Editing an antibody Fv against the stationary phase inducible protein CsiE

The starting design is an antibody Fv that sits across a largely helical, arginine- and leucine-rich face of CsiE from Enterobacteriaceae. All structures and binding effects here come from computed models of the complex, not from measurements.

Target: MMSTLAPPSVLSAPQRRCQVLLTLFLPGQIATTQTFSSLNGVDDATVQEDIIGAGLEIQRYHRLTIATAQNGGYAIEGTPLNQRLCLLQWLRRGLRICPTFIAQHFTPTLKNCS

Starting design: VH: EVKLHQSGAELVNPGASVKISCKAPGYTFKGNEMEWVKQRPGHGLEWIGEIDLGDGSTNYNEKFKDKATFTADTSSNTAYMQLSSLTSDDSAVYYCAKGNLQYWGQGTTVTVSS VL: DIELTQSPSSMYASLGERVTITCKASQDGLSSFNWFQQKPGKSPKTLIYHASKLMDGVPSRFSGSGSGQDYSLIISSLEFEDMGIYYCLQITVPMVTFGGGTKLELK

Computed backbone of the complex, before any changes:
Amino acid sequence: MMSTLAPPSVLSAPQRRCQVLLTLFLPGQIATTQTFSSLNGVDDATVQEDIIGAGLEIQRYHRLTIATAQNGGYAIEGTPLNQRLCLLQWLRRGLRICPTFIAQHFTPTLKNCS
Amino acid sequence: EVKLHQSGAELVNPGASVKISCKAPGYTFKGNEMEWVKQRPGHGLEWIGEIDLGDGSTNYNEKFKDKATFTADTSSNTAYMQLSSLTSDDSAVYYCAKGNLQYWGQGTTVTVSS
Amino acid sequence: DIELTQSPSSMYASLGERVTITCKASQDGLSSFNWFQQKPGKSPKTLIYHASKLMDGVPSRFSGSGSGQDYSLIISSLEFEDMGIYYCLQITVPMVTFGGGTKLELK
Repeated sequence: MMSTLAPPSVLSAPQRRCQVLLTLFLPGQIATTQTFSSLNGVDDATVQEDIIGAGLEIQRYHRLTIATAQNGGYAIEGTPLNQRLCLLQWLRRGLRICPTFIAQHFTPTLKNCS
Repeated sequence: EVKLHQSGAELVNPGASVKISCKAPGYTFKGNEMEWVKQRPGHGLEWIGEIDLGDGSTNYNEKFKDKATFTADTSSNTAYMQLSSLTSDDSAVYYCAKGNLQYWGQGTTVTVSS
Repeated sequence: DIELTQSPSSMYASLGERVTITCKASQDGLSSFNWFQQKPGKSPKTLIYHASKLMDGVPSRFSGSGSGQDYSLIISSLEFEDMGIYYCLQITVPMVTFGGGTKLELK
């Protein structure tokens, strides 16, 4: 039996924003517009919309911002406590809507959110 | 004052189903997720799972996967939990919660008659 | 699942006494840790989140500490209104588990 059919190639806006936001928490990674367009399979305009949408949510609930770093990538700015609380909330969301992404990238990080 | 309002107590027959509601002040109050917890006298508390009020996605504790079903009505900011195939083990107080278990509803007592 | 073991399961204490309640996790690496109080017939009230942060409106006589597997809730000087049951909980995404509770009664 051949199970070669890939999963659906189109992510929803919530799924894209979840993957964008969680990627910004991955250590040792410079996350650029190209990083997100490759990750999510979307154009740069959609990446900008997703960054804005995710940024508005984390500002509202966690007092965090997504800023452009001097290396040309994006970074989350705000207190370490608020970043940990944000990560907890978005990891729980990611397990609901992006479980494969979470399994591939976040198992060690889940254990160190205390 | 309790900000999450749950439906009233239920007295139900074995084998039946019951549906409990939990209304939040707004669907984004302390984030999008609503969680459910079971408290039996003398048996402590057990996490049942969660639902996202915005997208309807769910995550269940495996222990309750065949017992509980979550739904949501975004327009009324209300989450629902249905418990099926009720037995005496299902008699408990059920709580909804938000904000990673920081804000709790008043509880709904379910009693399964003999 | 991560088991949380609270100690003691119940206790009596006098007004003004320093009270310590402990919670031990079966493994480290918890994503979050909270303490909450439940008075008879009432809904749970969160006291401490993120192991040591006080919820708004919670008296400063309450404090939380710990990391890894070992966590404590401390009431520096017991008041009459502190009677009730105290629970710990932890989140190790996706699962949430609870301690068995500590019933605190005044002498």

Numbering runs sequentially along each chain, not by an antibody scheme. Binder residues are labelled heavy or light; the others belong to the target.

Heavy Glu35, Glu50 and Asp52 form salt bridges with the target's Arg92 and Arg96, while heavy Thr28 hydrogen-bonds to target Arg60 and Tyr61. The light chain lies against target leucines, including Leu88, Leu95 and Leu110.

Round 1. Heavy Phe29 has no stable contact, and heavy Gly31 grazes Tyr61 and Gln89. What do heavy p.Phe29Asn and p.Gly31Pro do?

Result: The modelled interaction gets stronger, and this becomes the running best. Heavy Pro31 rests against Tyr61 and Gln89, while heavy Thr28 trades its hydrogen bonds for a backbone bond to Arg60. Closer packing may help, but neither edit is tested alone.

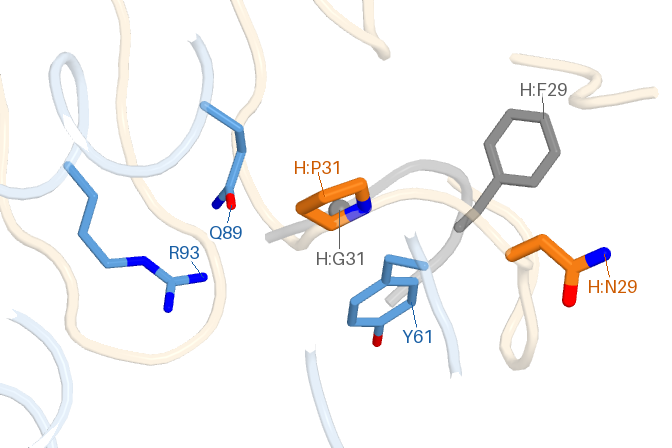
Heavy p.Gly31Pro and p.Phe29Asn near Tyr61, Gln89 and Arg93, with old side chains gray, new ones orange and target residues blue. Throughout, dashed lines are the polar contacts of just the one model drawn; the description keeps to bonds found in a majority of the models.

Round 2. Heavy Asn29 brushes Tyr61, heavy Pro31 meets Tyr61 and Gln89, heavy Asn59 leans on Arg96, and light Val96 grazes Arg92. How do heavy p.Asn29Ile, p.Pro31Thr and p.Asn59Trp fare with light p.Val96Trp?

Result: They are expected to reduce affinity greatly and are dropped. The complex cannot be modelled reliably; two tryptophans may crowd the arginines.

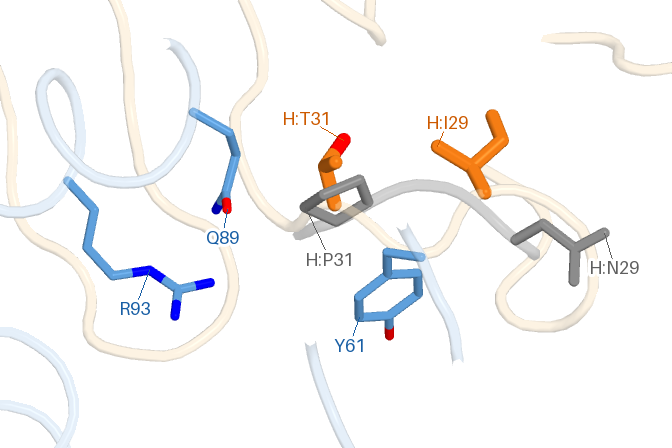
Heavy p.Pro31Thr and p.Asn29Ile, overlaid on the earlier pose near Tyr61, Gln89 and Arg93.

Round 3. Heavy Lys30 skims Tyr61, and heavy Glu50 pairs with Arg92 and Arg96. Light Gly29 grazes Lys111 and Asn112, and light His50 lies against Leu81 and Arg84. What follows from heavy p.Lys30Thr and p.Glu50Trp with light p.Gly29Ala and p.His50Asp?

Result: The modelled interaction gets far weaker, with no dependable placement, so the running best stands. Losing an acid that serves both arginines is a plausible cause.

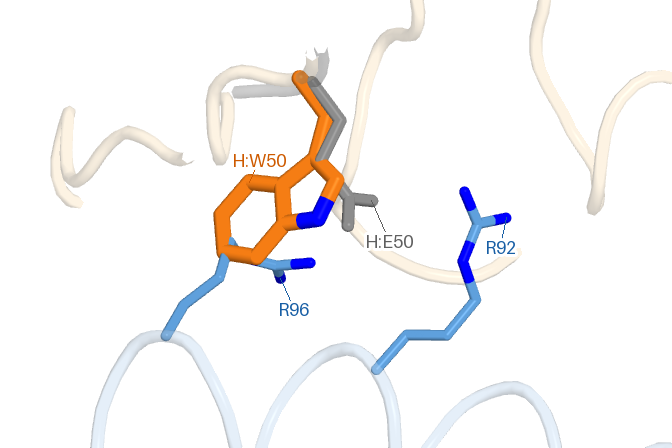
Heavy p.Glu50Trp, overlaid on the earlier pose near Arg92 and Arg96.

Round 4. Heavy Tyr27 rests on Arg60, heavy Lys30 skims Tyr61, light Ile91 meets Leu88 and Arg92, and light Pro94 meets Leu95. What about heavy p.Tyr27Asp and p.Lys30Met with light p.Ile91Gln and p.Pro94Phe?

Result: The set is expected to enhance affinity and is carried forward. Heavy Asp27 forms a salt bridge with Arg60, heavy Asn29 hydrogen-bonds to that arginine, and heavy Met30 makes a backbone hydrogen bond to Tyr61. Light Gln91 packs against Arg92, light Phe94 against Leu95 and Leu110, and light Leu30 against Arg84 and Leu87. Better charge pairing and nonpolar contact may outweigh heavy Asn100's lost contacts with Leu88 and Arg92.

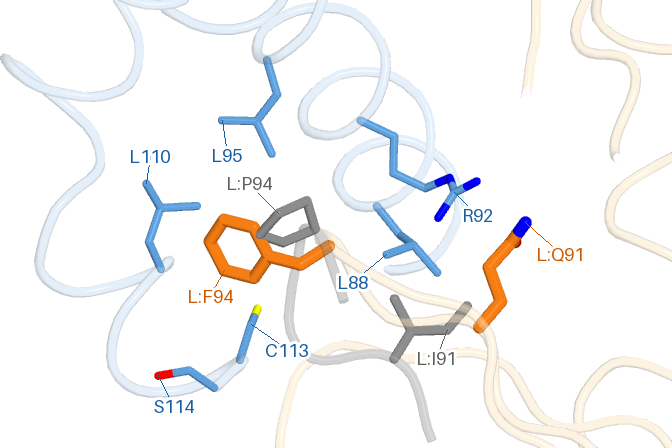
Light p.Pro94Phe and p.Ile91Gln near Leu88, Arg92, Leu95 and Leu110.

Round 5. Light Gly29 just reaches Arg84, and light Lys53 brushes Leu81. What do light p.Gly29Ala and p.Lys53Tyr change?

Result: The modelled interaction gets weaker, and neither is kept. Light Tyr53 packs against Leu81, but light Ala29 has no lasting contact, and light Leu30 leaves Arg84, Leu87 and Leu88. That loss probably outweighs the gain.

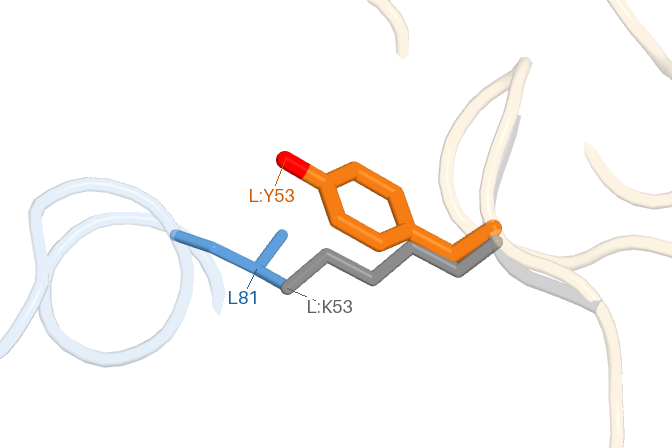
Light p.Lys53Tyr beside Leu81, with the old binder overlaid on the new pose.

Round 6. Heavy Asn29 hydrogen-bonds to Arg60, heavy Asp52 pairs with Arg96, light Gly29 grazes Arg84, and light Phe94 covers Leu95 and Leu110. How do heavy p.Asn29Ser and p.Asp52Asn fare with light p.Gly29Tyr and p.Phe94Tyr?

Result: Predicted affinity falls sharply, and the set is discarded. The new residues make faint contacts at most. Asparagine resembles aspartate but lacks its charge, so the missing Arg96 salt bridge likely contributes.

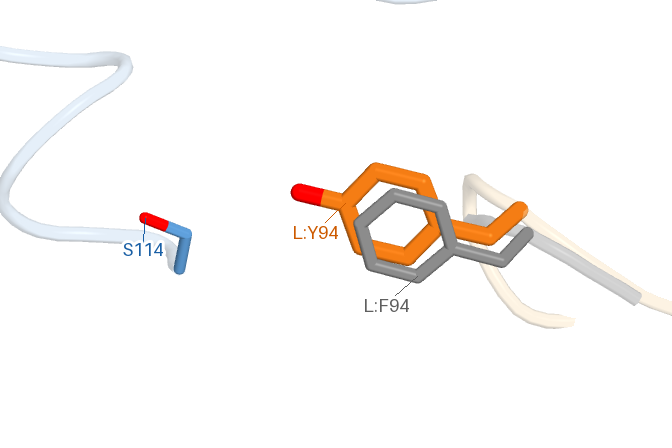
Light p.Phe94Tyr beside Ser114, with the old binder overlaid on the new pose.

Round 7. Heavy Met30 has a backbone bond to Tyr61, and heavy Asn32 has no stable partner. Light Ser32 skims Leu85 and Leu88, and light Met95 skims Arg92. What comes of heavy p.Met30Asp and p.Asn32Asp with light p.Ser32Gln and p.Met95Pro?

Result: The modelled interaction gets much weaker, leaving the running best in place. The pose is too uncertain for contacts to explain why.

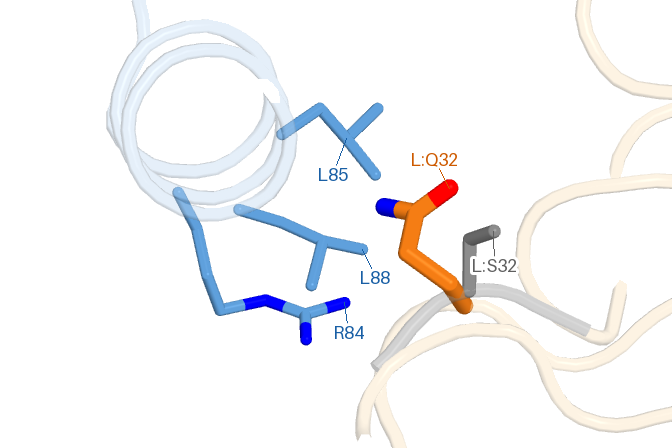
Light p.Ser32Gln, overlaid on the earlier pose near Arg84, Leu85 and Leu88.

Round 8. Heavy Glu33 pairs with Arg96, and light Gly29 grazes Arg84. Light Leu30 meets Arg84, Leu87, Leu88 and Cys113, and light Phe94 covers Leu95 and Leu110. What about heavy p.Glu33Gln with light p.Gly29Thr, p.Leu30Met and p.Phe94His?

Result: A large drop in affinity is expected, and none is kept. No reliable pose emerges; neutralising an acid and disturbing nonpolar packing could both matter.

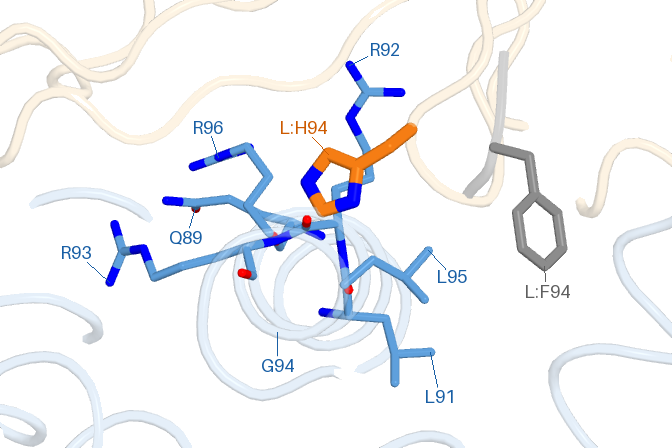
Light p.Phe94His, overlaid on the earlier pose near Leu91, Arg92 and Leu95.

Round 9. With heavy Asn29 bonded to Arg60 and light Phe94 on Leu95 and Leu110, what do heavy p.Asn29Glu and light p.Phe94Met do?

Result: The modelled interaction is about the same, and the running best stays. Both new residues only brush the target, but light Met95 gains a backbone hydrogen bond to Arg92, which may compensate.

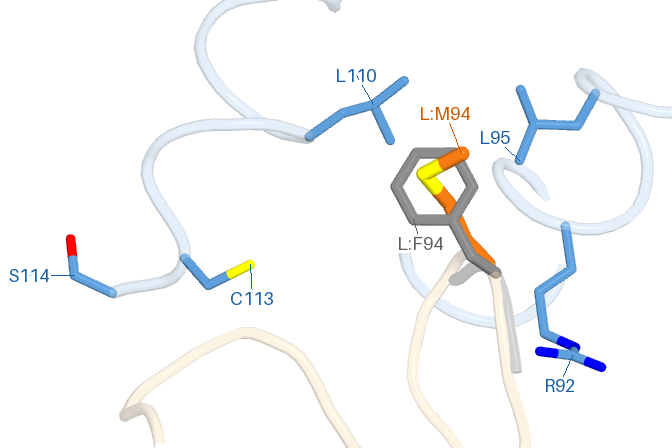
Light p.Phe94Met near Arg92, Leu95 and Leu110.

Round 10. Heavy Thr28 skims Arg60, heavy Met30 bonds to Tyr61, light Gly29 grazes Arg84, and light Met95 brushes Arg92. What follows from heavy p.Thr28Asp and p.Met30Thr with light p.Gly29Met and p.Met95Thr?

Result: The modelled interaction gets stronger, and all four join the running best. Heavy Thr30 keeps the backbone bond to Tyr61, and light Thr95 adds one to Arg92. Heavy Asp28 and light Met29 make no lasting contact, so the contacts explain the gain only partly.

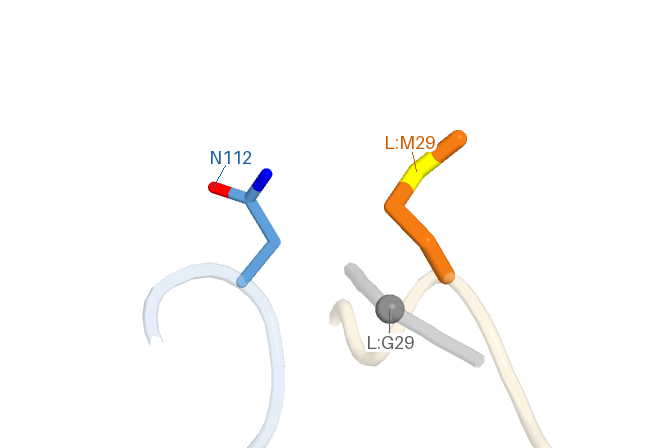
Light p.Gly29Met near Asn112.

Round 11. Heavy Glu35 now only grazes Arg92, while light Phe94 covers Leu95 and Leu110. How do heavy p.Glu35Asp and light p.Phe94Ala fare?

Result: Expected affinity hardly moves, and neither is adopted. Heavy Asp35 still grazes Arg92, and light Ala94 skims Arg92 and Leu95. The aromatic ring appears dispensable.

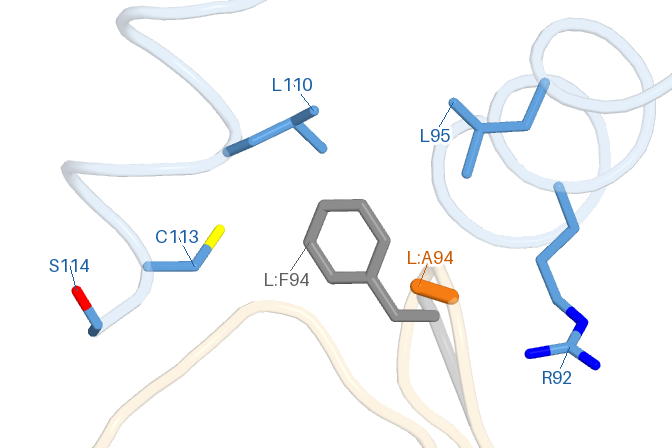
Light p.Phe94Ala near Arg92, Leu95 and Leu110.

Round 12. Heavy Asn29 hydrogen-bonds to Arg60, and heavy Ser57 to Arg96. Light Leu30 meets Arg84, Leu87 and Cys113, and light Thr92 has a backbone bond to Arg92. What about heavy p.Asn29Ser and p.Ser57Lys with light p.Leu30Met and p.Thr92Asn?

Result: They are expected to reduce affinity steeply and are set aside. The placement is unreliable, but lysine beside Arg96 could bring charge repulsion.

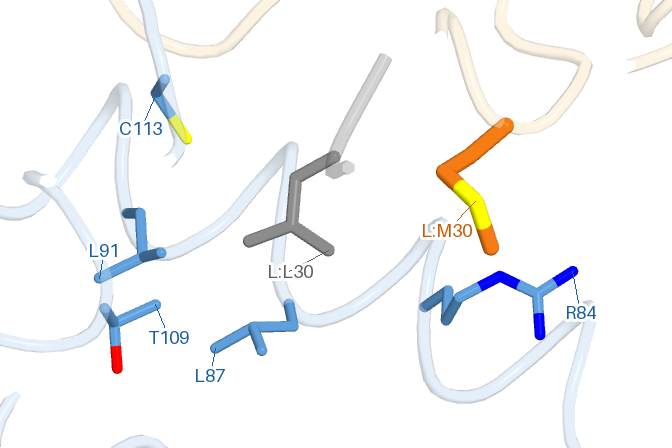
Light p.Leu30Met, overlaid on the earlier pose near Arg84, Leu87 and Cys113.

Round 13. Heavy Pro31 meets Tyr61 and Gln89, light Gln91 and light Thr95 engage Arg92, and light Phe94 covers Leu95 and Leu110. What comes of heavy p.Pro31Gly with light p.Gln91Ile, p.Phe94Thr and p.Thr95Met?

Result: The modelled interaction is essentially unchanged, and the running best stays. Heavy Gly31 and light Thr94 touch only faintly, while light Ile91 and light Met95 preserve the Arg92 contacts. None of the replaced side chains seems essential here.

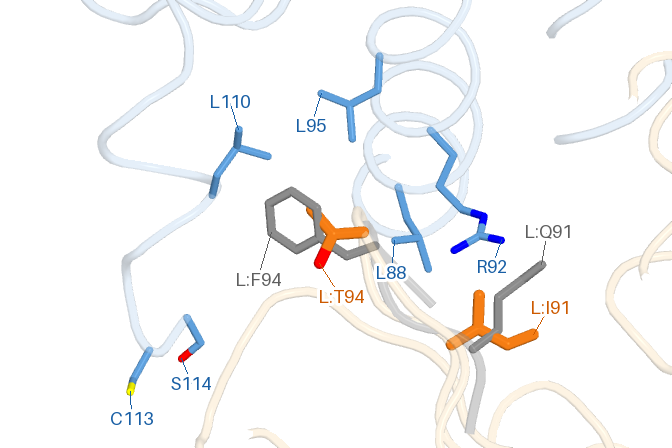
Light p.Phe94Thr and p.Gln91Ile near Leu88, Arg92, Leu95 and Leu110.

Round 14. Heavy Asn29 hydrogen-bonds to Arg60, while heavy Glu33 bonds to Gln89 and pairs with Arg96. What do heavy p.Asn29Asp and p.Glu33Val do?

Result: The modelled interaction gets far weaker, with no trustworthy pose, and both are dropped. Valine can form neither of glutamate's side-chain bonds, and heavy position 29 accepts an acid in round 9, so losing heavy Glu33 is the likelier cause.

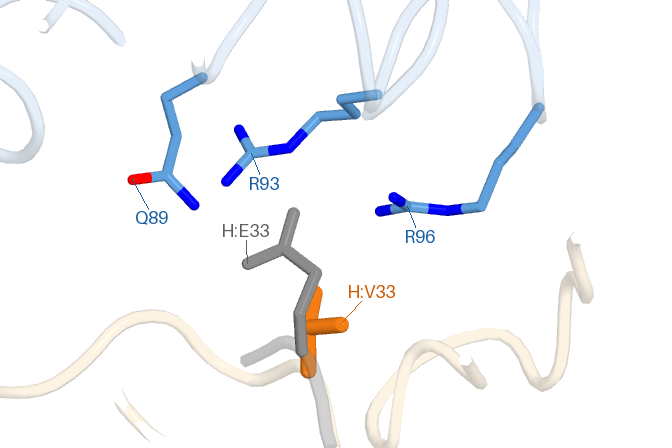
Heavy p.Glu33Val, overlaid on the earlier pose near Gln89, Arg93 and Arg96.

Round 15. Heavy Asn29 bonds to Arg60, heavy Glu35 grazes Arg92, light Asp28 rests on Ser114, and light Phe94 covers Leu95 and Leu110. How do heavy p.Asn29Tyr and p.Glu35Gly fare with light p.Asp28Gly and p.Phe94Tyr?

Result: The set is expected to reduce affinity and is not kept. Heavy Tyr29 packs against Arg60 without the hydrogen bond, light Tyr94 retains both leucines, and the glycines touch little. Hydrogen bonds to Gln89 also vanish, so lost polar contacts may be responsible.

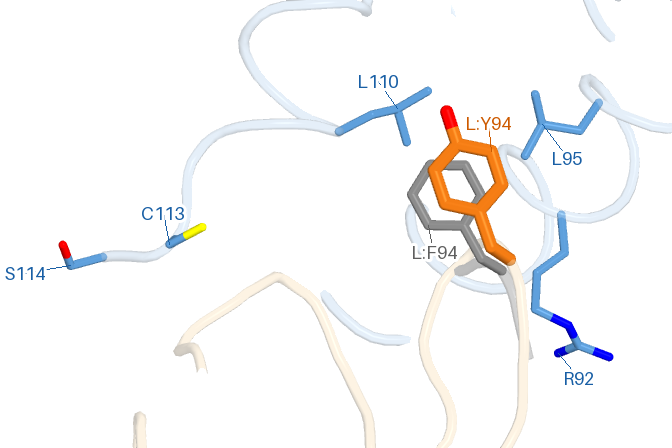
Light p.Phe94Tyr near Arg92, Leu95 and Leu110.

Round 16. Heavy Glu33 engages Gln89 and Arg96, and heavy Asn59 leans on Arg96. Light Leu30 meets Arg84, Leu87 and Cys113, and light Ser32 skims Leu85 and Leu88. What about heavy p.Glu33Tyr and p.Asn59Asp with light p.Leu30Met and p.Ser32Gly?

Result: The modelled interaction gets much weaker, and the running best stands. Heavy Tyr33 packs broadly and hydrogen-bonds to Arg93, while light Met30 settles on Leu87 and Leu88. Heavy Asp59 touches Arg96 without replacing the lost salt bridge, a likely cost.

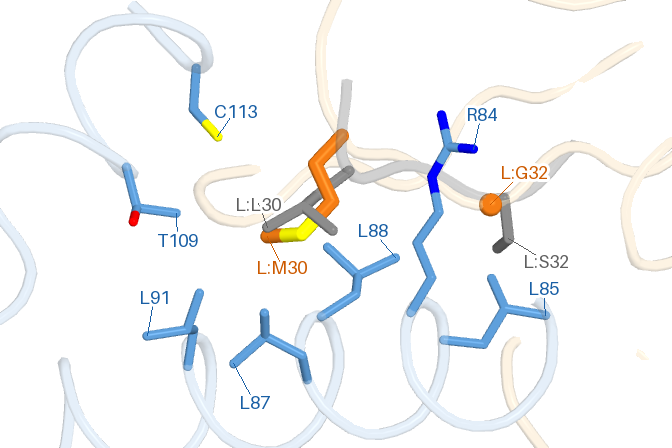
Light p.Leu30Met and p.Ser32Gly near Arg84, Leu85, Leu87 and Leu88.

Round 17. Heavy Thr30 bonds to Tyr61, light Asp28 rests on Ser114, light Ser31 brushes Leu85 and Leu88, and light Gln91 meets Arg92. What follows from heavy p.Thr30Val with light p.Asp28Thr, p.Ser31Leu and p.Gln91Trp?

Result: Predicted affinity drops greatly, and the set is discarded. Light Leu31 reaches Leu81, and light Trp91 meets Leu85 and Arg92, but light Leu30 loses Leu87 and Cys113. The added bulk may displace that loop.

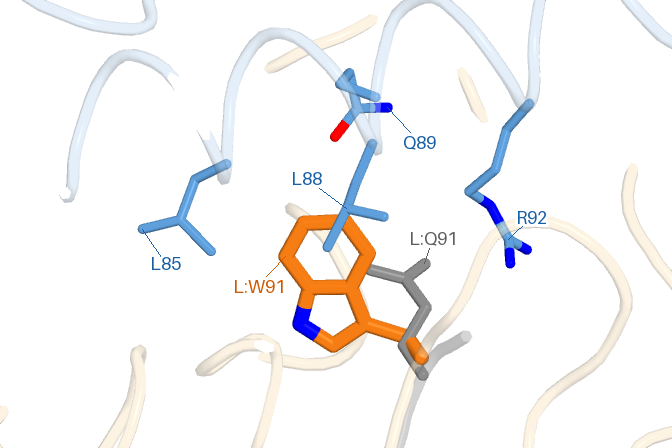
Light p.Gln91Trp near Leu85, Leu88, Gln89 and Arg92.

The overall best is the round 10 design, which combines the edits of rounds 1, 4 and 10. Its interface is confidently predicted, and its modelled interaction is far stronger than the starting design's.

Final design: VH: EVKLHQSGAELVNPGASVKISCKAPGDDNTPNEMEWVKQRPGHGLEWIGEIDLGDGSTNYNEKFKDKATFTADTSSNTAYMQLSSLTSDDSAVYYCAKGNLQYWGQGTTVTVSS VL: DIELTQSPSSMYASLGERVTITCKASQDMLSSFNWFQQKPGKSPKTLIYHASKLMDGVPSRFSGSGSGQDYSLIISSLEFEDMGIYYCLQQTVFTVTFGGGTKLELK

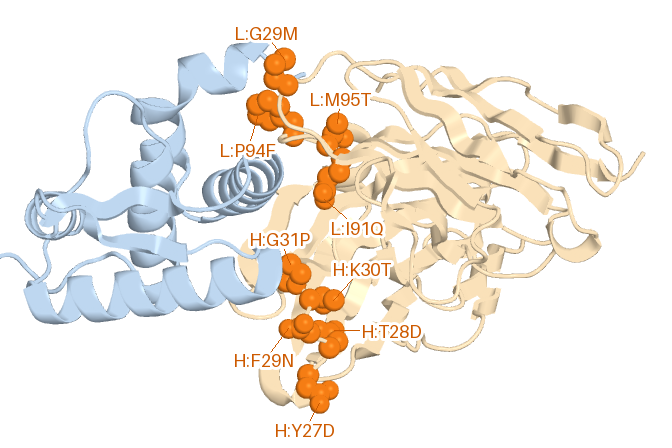
The final complex, with the target pale blue, the binder pale orange and side chains that differ from the start as orange spheres.

Because edits always come in groups, lessons about single positions are inferences. The predictions favor acids at heavy positions 33, 50 and 52 around target Arg92 and Arg96, supported by small polar residues at heavy 57 and 59. They also favor an acid at heavy 27 and hydrogen bonds from heavy 29 and 30 toward target Arg60 and Tyr61.

On the light chain, they favor leucine at 30 and valine at 93 against the target's leucines, with backbone bonds from 92 and 95 to target Arg92. Light 94 tolerates phenylalanine, methionine, alanine or threonine. They argue against removing the central acids, placing positive charge beside Arg96, crowding the arginines with tryptophan, or gaining peripheral contacts at the expense of light Leu30.